User: The target is the zebrafish UPF0764 protein C16orf89 homolog: DVIDNILMSLSKGITYFDMQGSNINLDGVVGYIILQAQLREATRTWPHSDFLSLSQRAAAISMLKRLSKSLSTAASTLQETDPKYFKEFEPILDSSFWSLPGEWSSTDPSLVYTSVRAMECYDEHMSDKCMTFLLGTWKDNGTPCIVTKTCRDTMTQFGCPHYSLSHQLLYFMIGTMKGCSKMLKGDLRLSRVNITVGHYKRIFCSNMMKSNQDIFKNSLTGQMQDIFIENILLCGLVGFSDFYKLDWLQSILTWQDQEAGCFGKEEDISHIFEEFLDAPHKRVKRREKTLTDGCSSHMTGVAVSALGGFLNFYLSEQDITKRPII

The starting nanobody is: DVQLVESGGGLVQPGGSLRLSCAASGFTFSSYAVGWFRQAPGKEREFIGAISSSGDYRIYAVEEKGRFTISRDNSKNTLYLQMNSLRPEDTAVYYCAKATFWPWWDESAYDYWGQGTLVTVSS

In silico complex, binder last:
């Protein structure tokens, strides 16, 4: 049963957070915040079909209670350990900030770029700055929903790879969830054609889908696993259900450390050397934190929230009350 | 064997309307975005608009200002262009094309083109 497998994995991930939540950085905690939103929605809308479904729902409710308690402690710890980053991103540390999709759609292969740049288009400082302008946290008492020309040009350019691509999508997601939709539409003179916020999201997710298909087909190494999961998390959260593939789910489940419940622990150097012996890479993603047990804070966070997205998707399929076991 | 055949062109008076069709064959029509371009005498070919493979969203050149509507019927492998409030400057050969890549306003995104249908708007 796919729902049972997801719930078992999430339970292990929440147990990990119970034990290590105070050591997980802001990026990882955001993943658990999104999971909190996902579990709240799942338990609210769970199909009332049979006693197995009731048992699954009860497990989800129990997990939500445990998670909510651990999150308040983790948030307090973040304020002490990384006060500047906490202040800048505090609004997204609230599960009510994160909107879940009301309907599902699909990506479009004809929106895939002709070519993708070899290097990330911008660094994390630019990305963070642009997001703080949306959140209003760029300074004390800052005005929210500021879209500068530099940020607009940066976040709408086409052809960006990996994390600069996913952060372009995240920029529009944060802007939408903060209520900045009017300012995101901006000056009509920015484009020779009219491109809506929704269309930008579809363009970005169509390219994130192409990237994931390439990663899954050619190489699924530890470094690529993180961006692979992030793409699923973000595009699934926007509502692109074609990211919720069973073989992708099964891969994510195999990457979880069965004892610790975290992700990224088996991203060892020998595996990376077999795939990238003569091509060392700098990860562009900001604030990765490897914990004392070897787990990745960021990968654990994106994994649990991506799994929460899978849960909500498969429950919505089951809303027809026709979930066959075999 | 990919073919795109435009039809429905002709002479129309200013302020009139015209509906162009583009019959597609030789490929899985429902899998690709498709677009309309036009070329006036002595001018470069220009983008009019394009429609997604499913038909659920469309993009138009800003200068069209809502006069043109693109639609598709995947069951008939046909793309349509409804043109209203026609002006003499809309006189051109109209082409449909099969999109392979983004961005859809770039001709290099298209791998197959129709032969075109002439639209003349004359008072």
């Amino acid at each position: 049963d796919v729902i049972d497998n997801i719930l078992m994995s999430l339970s292990k991930g929440i147990t990990y957070f119970d034990m290590q939540g105070s050591n997980i950085n802001l990026d990882g905690v955001v993943g658990y915040i999104i999971l909190q939103a996902q579990l709240r929605e799942a338990t609210r809308t769970w199909p009332h079909s049979d006693f197995l479904s009731l048992s699954q729902r009860a497990a989800a409710i129990s997990m939500l209670k445990r998670l909510s308690k651990s999150l308040s402690t983790a948030a307090s710890t973040l304020q002490e350990t990384d006060p500047k980053y906490f202040k800048e991103f505090e609004p997204i540390l609230d599960s009510s900030f994160w909107s879940l999709p009301g309907e599902w759609s699909s990506t479009d292969p004809s929106l895939v770029y002709t070519s993708v740049r070899a290097m990330e288009c911008y660094d994390e400082h630019m990305s963070d700055k642009c997001m703080t302008f949306l959140l209003g946290t760029w300074k004390d008492n800052g005005t929210p929903c500021i879209v500068t020309k530099t940020c607009r040009d940066t976040m709408t350019q086409f052809g960006c790879p990996h994390y600069s691509l996913s952060h372009q999508l995240l920029y529009f997601m944060i802007g939408t969830m903060k209520g900045c939709s009017k300012m995101l539409k901006g000056d009509l003179r920015l484009s020779r054609v009219n491109i809506t916020v929704g269309h930008y999201k579809r363009i970005f997710c169509s390219n994130m889908m192409k990237s994931n298909q390439d990663i899954f087909k050619n190489s699924l190494t530890g470094q690529m696993q993180d961006i692979f999961i992030e793409n699923i998390l973000l595009c699934g959260l926007v509502g692109f259900s074609d990211f919720y593939k069973l073989d992708w789910l099964q891969s994510i489940l195999t990457w979880q450390d069965q004892e610790a419940g975290c992700f990224g622990k088996e991203e060892d150097i020998s595996h990376i050397f077999e795939e990238f012996l003569d091509a060392p890479h700098k990860r562009v993603k900001r604030r990765e934190k490897t914990l004392t047990d070897g787990c990745s804070s960021h990968m654990t966070g994106v994994a649990v929230s991506a799994l929460g997205g899978f849960l909500n998707f498969y429950l919505s399929e089951q809303d027809i009350t026709k979930r066959p076991i075999i | 064997d990919v073919q795109l055949v435009e039809s429905g062109g002709g002479l129309v008076q200013p302020g009139g309307s015209l509906r162009l069709s583009c019959a597609a064959s030789g490929f899985t029509f429902s899998s690709y975005a498709v677009g309309w371009f036009r070329q006036a005498p002595g001018k470069e070919r220009e983008f009019i608009g394009a429609i997604s493979s499913s038909g659920d969203y469309r993009i138009y050149a800003v200068e069209e200002k809502g006069r043109f509507t693109i639609s598709r019927d995947n069951s008939k492998n046909t793309l349509y262009l409804q043109m209203n409030s026609l002006r003499p400057e809309d006189t051109a050969v109209y082409y449909c094309a099969k999109a392979t890549f983004w961005p859809w306003w770039d001709e290099s995104a298209y791998d197959y083109w129709g032969q075109g249908t002439l639209v003349t708007v004359s008072s």

Where do they meet?

Reply: The binder's CDR2, CDR3 and framework face a patch of target loops and helices around S110 to T114, F158 and R192 to I203. Numbering is sequential along each chain. Every structure and binding outcome here is computed, not measured. Each variant is compared with the parent, the best design so far.

User: What about F to L at position 101 with W to Q at position 105?

Reply: In CDR3, F101 rests against target T114, and W105 against target F158, V193 and I195. Predicted affinity is lower. L101 reaches target V112 and T114, while Q105 keeps only V193. Lost hydrophobic contact may be responsible, though the substitutions are not separated.

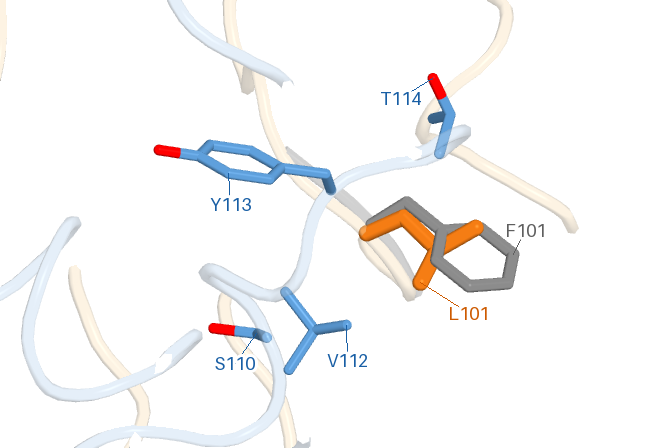
F to L at position 101 beside target S110 to T114, with the old side chain gray, the new orange and target residues blue. Throughout, dashed lines are the polar contacts of just the one model drawn; the text counts only contacts that most of the models share.

User: And W to L at position 102?

Reply: This CDR3 tryptophan lies among target L111, Y113, F158, I195 and I203, with backbone hydrogen bonds to S110 and V112. The substitution is computed to be strongly unfavorable. No reliable binding arrangement emerges, perhaps because leucine underfills this hydrophobic pocket.

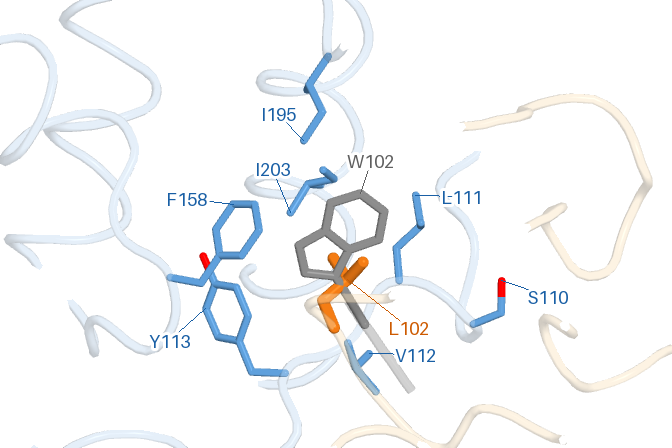
W to L at position 102, with target L111, Y113, F158, I195 and I203.

User: W to Y at position 105 with A to S at position 109?

Reply: W105 touches target F158, V193 and I195; A109, also in CDR3, has no consistent partner. Predicted affinity is higher, and this becomes the parent. Y105 retains only target V193, and S109 grazes target T114, so the contacts do not explain the gain.

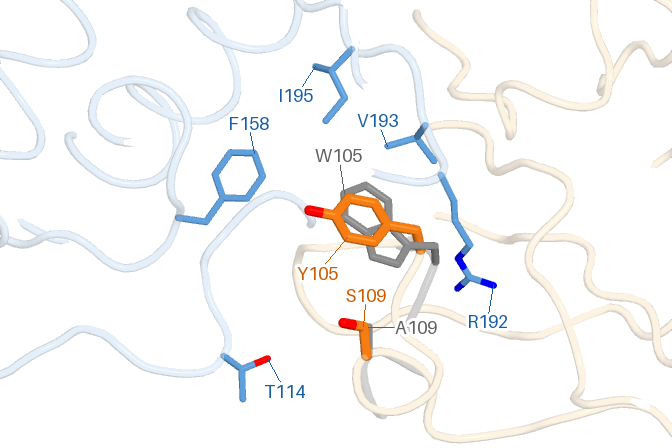
W to Y at position 105 and A to S at position 109, with target T114, F158 and V193.

User: What does W to I at position 102 do?

Reply: W102 still fills its pocket and bonds to the backbone of target V112. Predicted affinity is far lower. The binder cannot be placed reliably, suggesting that a branched aliphatic group cannot replace the broad ring.

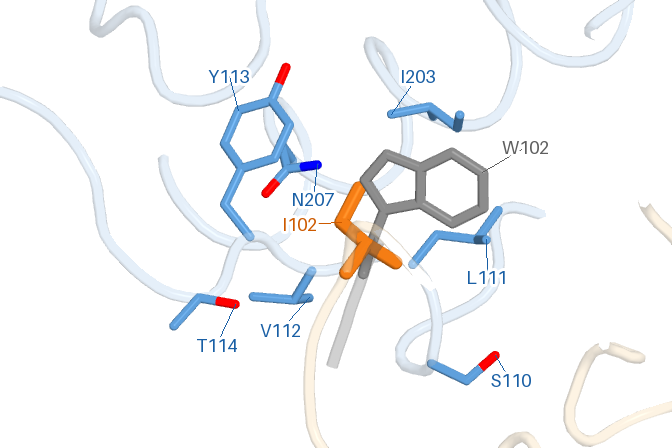
W to I at position 102, with target L111, Y113 and I203.

User: W to F at position 104?

Reply: W104 in CDR3 touches target L111 and hydrogen-bonds to the S110 backbone. The substitution is computed to be slightly favorable and is kept. F104 lies against both residues without that bond. Binder S52 and S53 gain bonds to target D108, and S53 to target S110, while binder Y57 loses target D108 and R202. The smaller ring may let CDR2 settle differently.

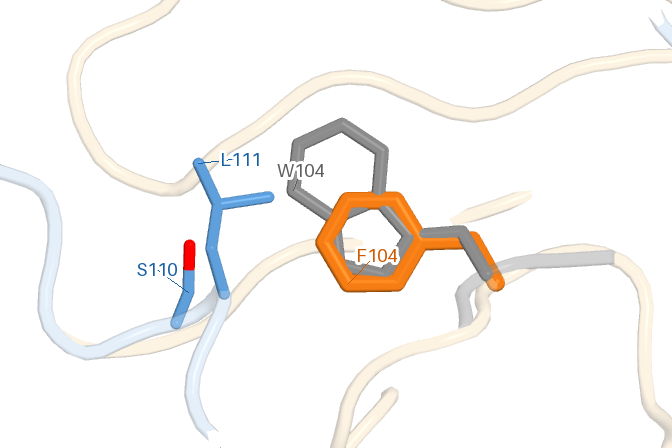
W to F at position 104, with target S110 and L111.

User: How about S to E at position 109?

Reply: Binder S109 has no lasting target contact in this parent. Predicted affinity is much lower. With no dependable modelled complex, the cause is unclear; glutamate's length or charge may be hard to accommodate.

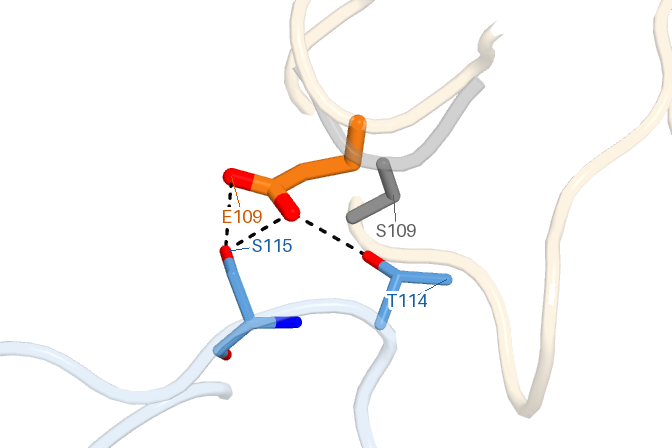
S to E at position 109 near target T114 and S115, with the old binder overlaid on the new pose.

User: S to V at position 53 with Y to V at position 105?

Reply: S53 in CDR2 hydrogen-bonds to target D108 and S110. Y105 touches target V193 and bonds through its backbone to R192. The pair is computed to be highly unfavorable. No trustworthy arrangement appears; either branched valine could disturb its loop.

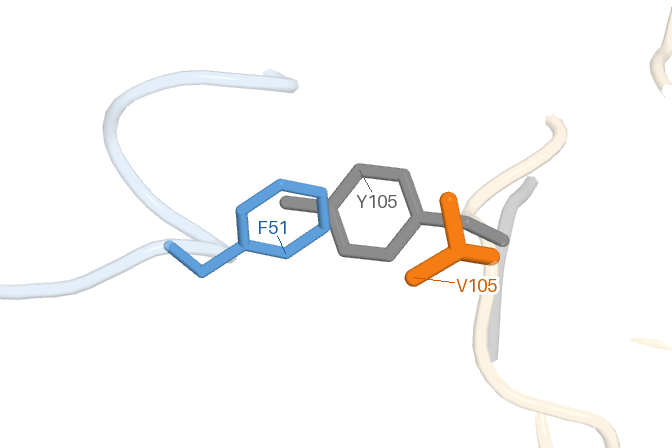
Y to V at position 105 near target F51, with the old binder overlaid on the new pose.

User: And S to N at both positions 53 and 109?

Reply: S53 bonds to target D108 and S110, while binder S109 lacks a steady partner. This variant has lower predicted affinity. N53 holds target D108 but not S110, and N109 bonds to target T114. Binder S52 and V62 lose their bonds to target D108 and R192, respectively, which may outweigh the gains.

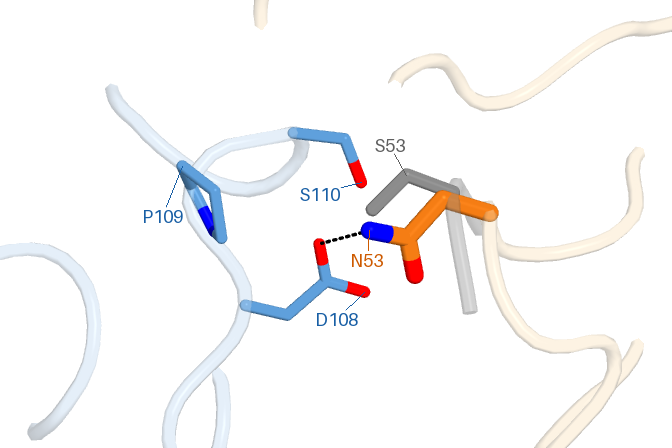
S to N at position 53, with target D108, P109 and S110.

User: P to A at position 103?

Reply: P103 in CDR3 makes no regular target contact. The substitution is computed to be very unfavorable. The binder's placement becomes uncertain, possibly because proline's rigidity holds neighboring W102 in position.

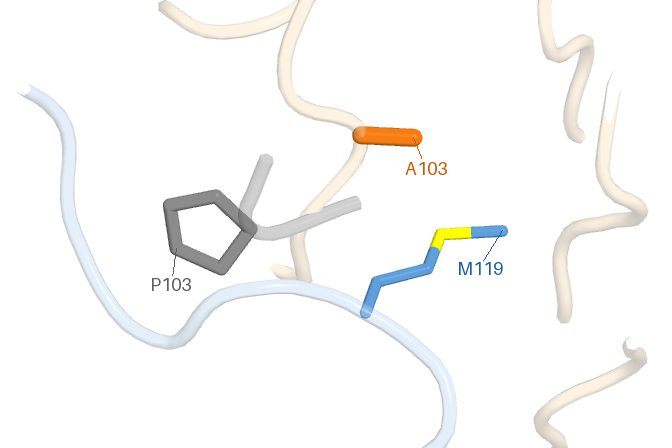
P to A at position 103 near target M119, with the old binder overlaid on the new pose.

User: What about S to G at position 53 with Y to S at position 57?

Reply: In CDR2, S53 bonds to target D108 and S110, and Y57 leans on target L111 and H199. Predicted affinity is much higher, and both are carried forward. G53 bonds through its backbone to the same partners, while S57 only skims the target. The backbones of binder S54 and R58 gain bonds to target D108 and H199, respectively. Together, the smaller residues probably let the loop approach more closely.

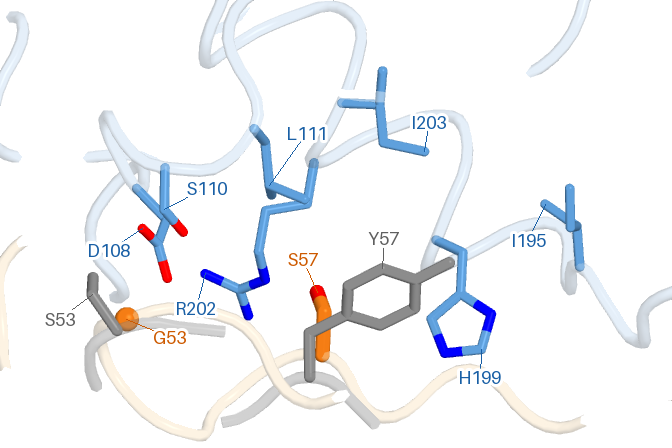
S to G at position 53 and Y to S at position 57, with target D108, S110, L111 and H199.

User: W to M at position 102?

Reply: W102 contacts target L111, Y113, F158, I195 and I203. The result is far lower predicted affinity. M102 keeps these partners except I195 and adds backbone bonding to target T114. A flexible chain apparently reaches the pocket walls without filling the space as tryptophan does.

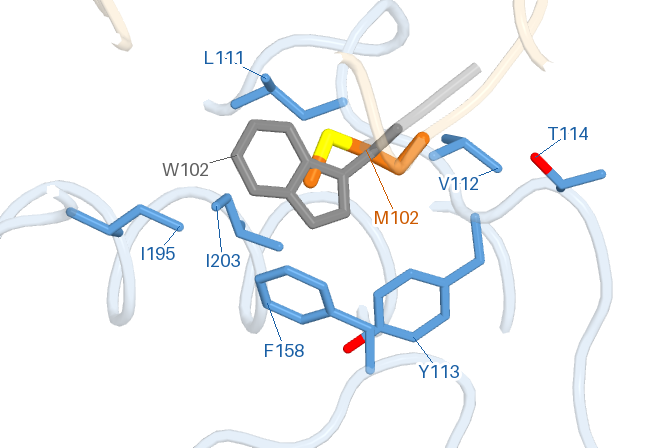
W to M at position 102, with target Y113, F158, I195 and I203.

User: I to Y at position 59 with F to Q at position 101?

Reply: I59 in CDR2 touches target V193 and H199; F101 touches target Y113 and T114. Predicted affinity is essentially unchanged, so the parent stays. Y59 meets target L111, H199 and I203, and Q101 hydrogen-bonds to target T114. Contacts lost by binder S52 and F104 may offset these.

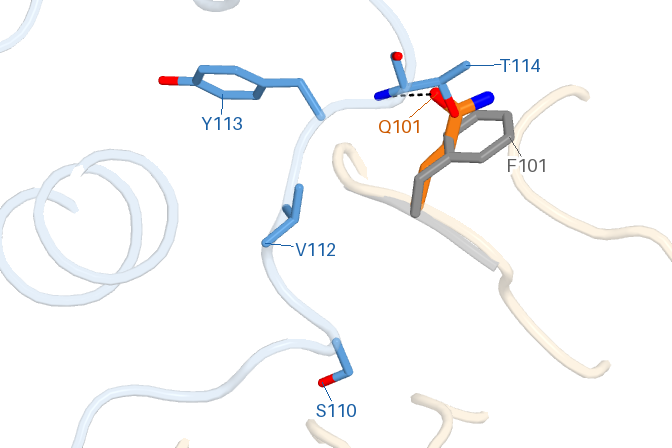
F to Q at position 101, with target Y113 and T114.

User: I to F at position 59 with F to G at position 101?

Reply: Again, I59 meets target V193 and H199, and F101 target Y113 and T114. This pair is computed to be favorable and gives the new parent. F59 nestles against target L111, H199 and I203, while G101 makes only light contact. Binder W102 gains a backbone bond to target T114, and binder E63 a salt bridge to target R192. Phenylalanine may suit the largely nonpolar patch while glycine makes room, but neither is tested alone here.

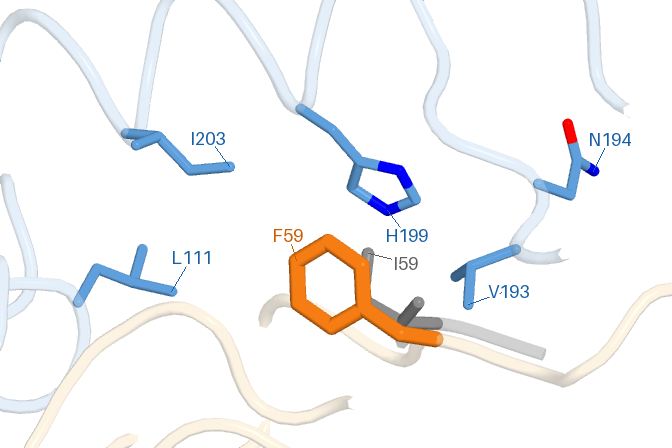
I to F at position 59, with target L111, H199 and I203.

User: And P to H at position 103?

Reply: P103 just brushes target T114. Predicted affinity is sharply lower. H103 hydrogen-bonds to that threonine, but binder W102 loses target Y113, F158 and its T114 backbone bond. This again suggests that proline positions the tryptophan.

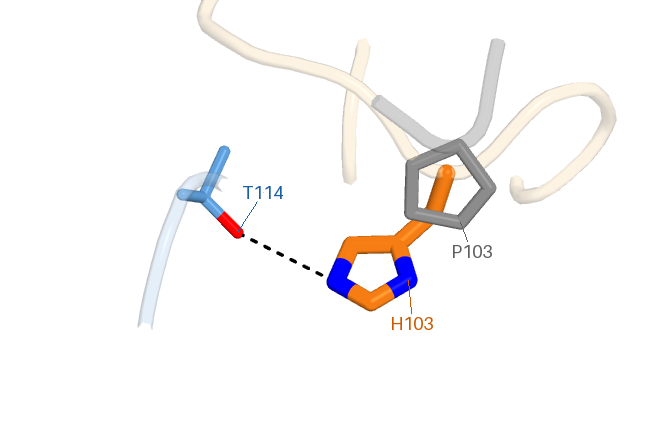
P to H at position 103, with target T114.

User: A to T at position 33 with G to F at position 101?

Reply: A33 in CDR1 grazes target S110; G101 lightly meets target S110, V112 and T114. Together the substitutions are computed to be strongly unfavorable. T33 bonds to target S110, but binder W102 loses target I195 and its backbone pairing with V112 and T114. Bulk at 101 may displace CDR3, though threonine could contribute.

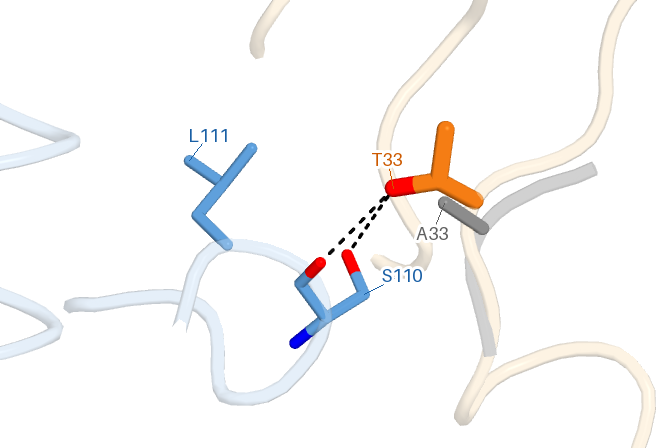
A to T at position 33, with target S110 and L111.

User: A to L at position 33?

Reply: A33 has only that faint contact with target S110. Predicted affinity is about the same, and the parent stays. L33 brushes target S110 and L111, while contacts gained and lost elsewhere seem to balance.

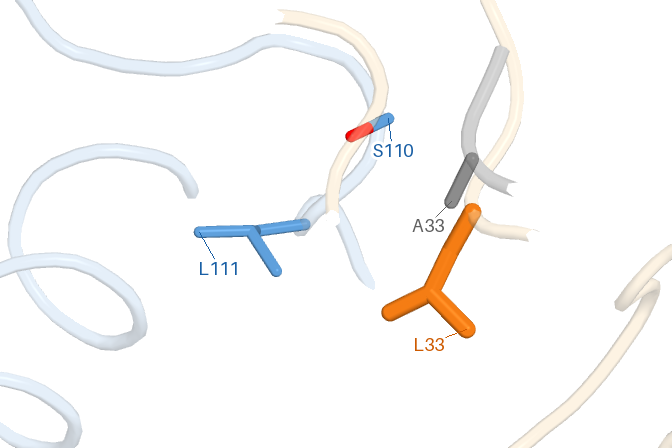
A to L at position 33, with target S110 and L111.

User: Which design ranks highest, and what does this target want?

Reply: The variant carrying G53, S57, F59, G101, F104, Y105 and S109, with a confidently modelled interface and far higher predicted affinity than the start: DVQLVESGGGLVQPGGSLRLSCAASGFTFSSYAVGWFRQAPGKEREFIGAISGSGDSRFYAVEEKGRFTISRDNSKNTLYLQMNSLRPEDTAVYYCAKATGWPFYDESSYDYWGQGTLVTVSS

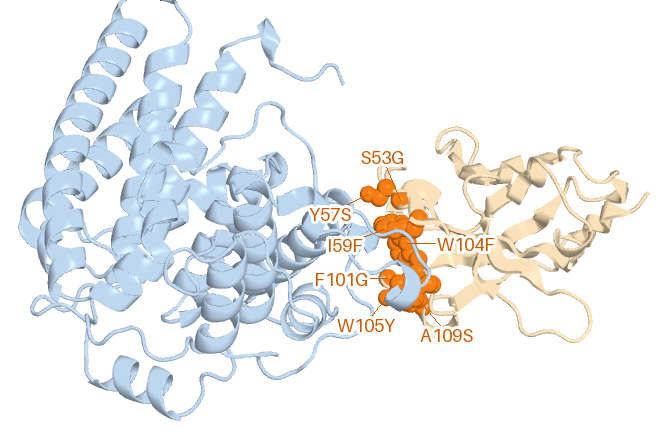
The final complex, with the target pale blue, the binder pale orange and side chains that differ from the start as orange spheres.

The predictions favor binder W102 in the pocket of target L111, Y113, F158, I195 and I203, with P103 beside it. Single aromatic rings surround this anchor: F59 against target L111, H199 and I203, F104 against target S110 and L111, and Y105 against target V193. Framework F47, Y60, V62 and E63 hold target R192 to N194.

They also favor small residues at binder positions 53, 57, 101 and 109, although those gains all come from paired substitutions. The first three probably make room for backbone hydrogen bonds. They disfavor leucine, isoleucine or methionine at 102, replacing P103, and glutamate at 109. An added hydrogen bond does not appear to compensate for disturbing W102.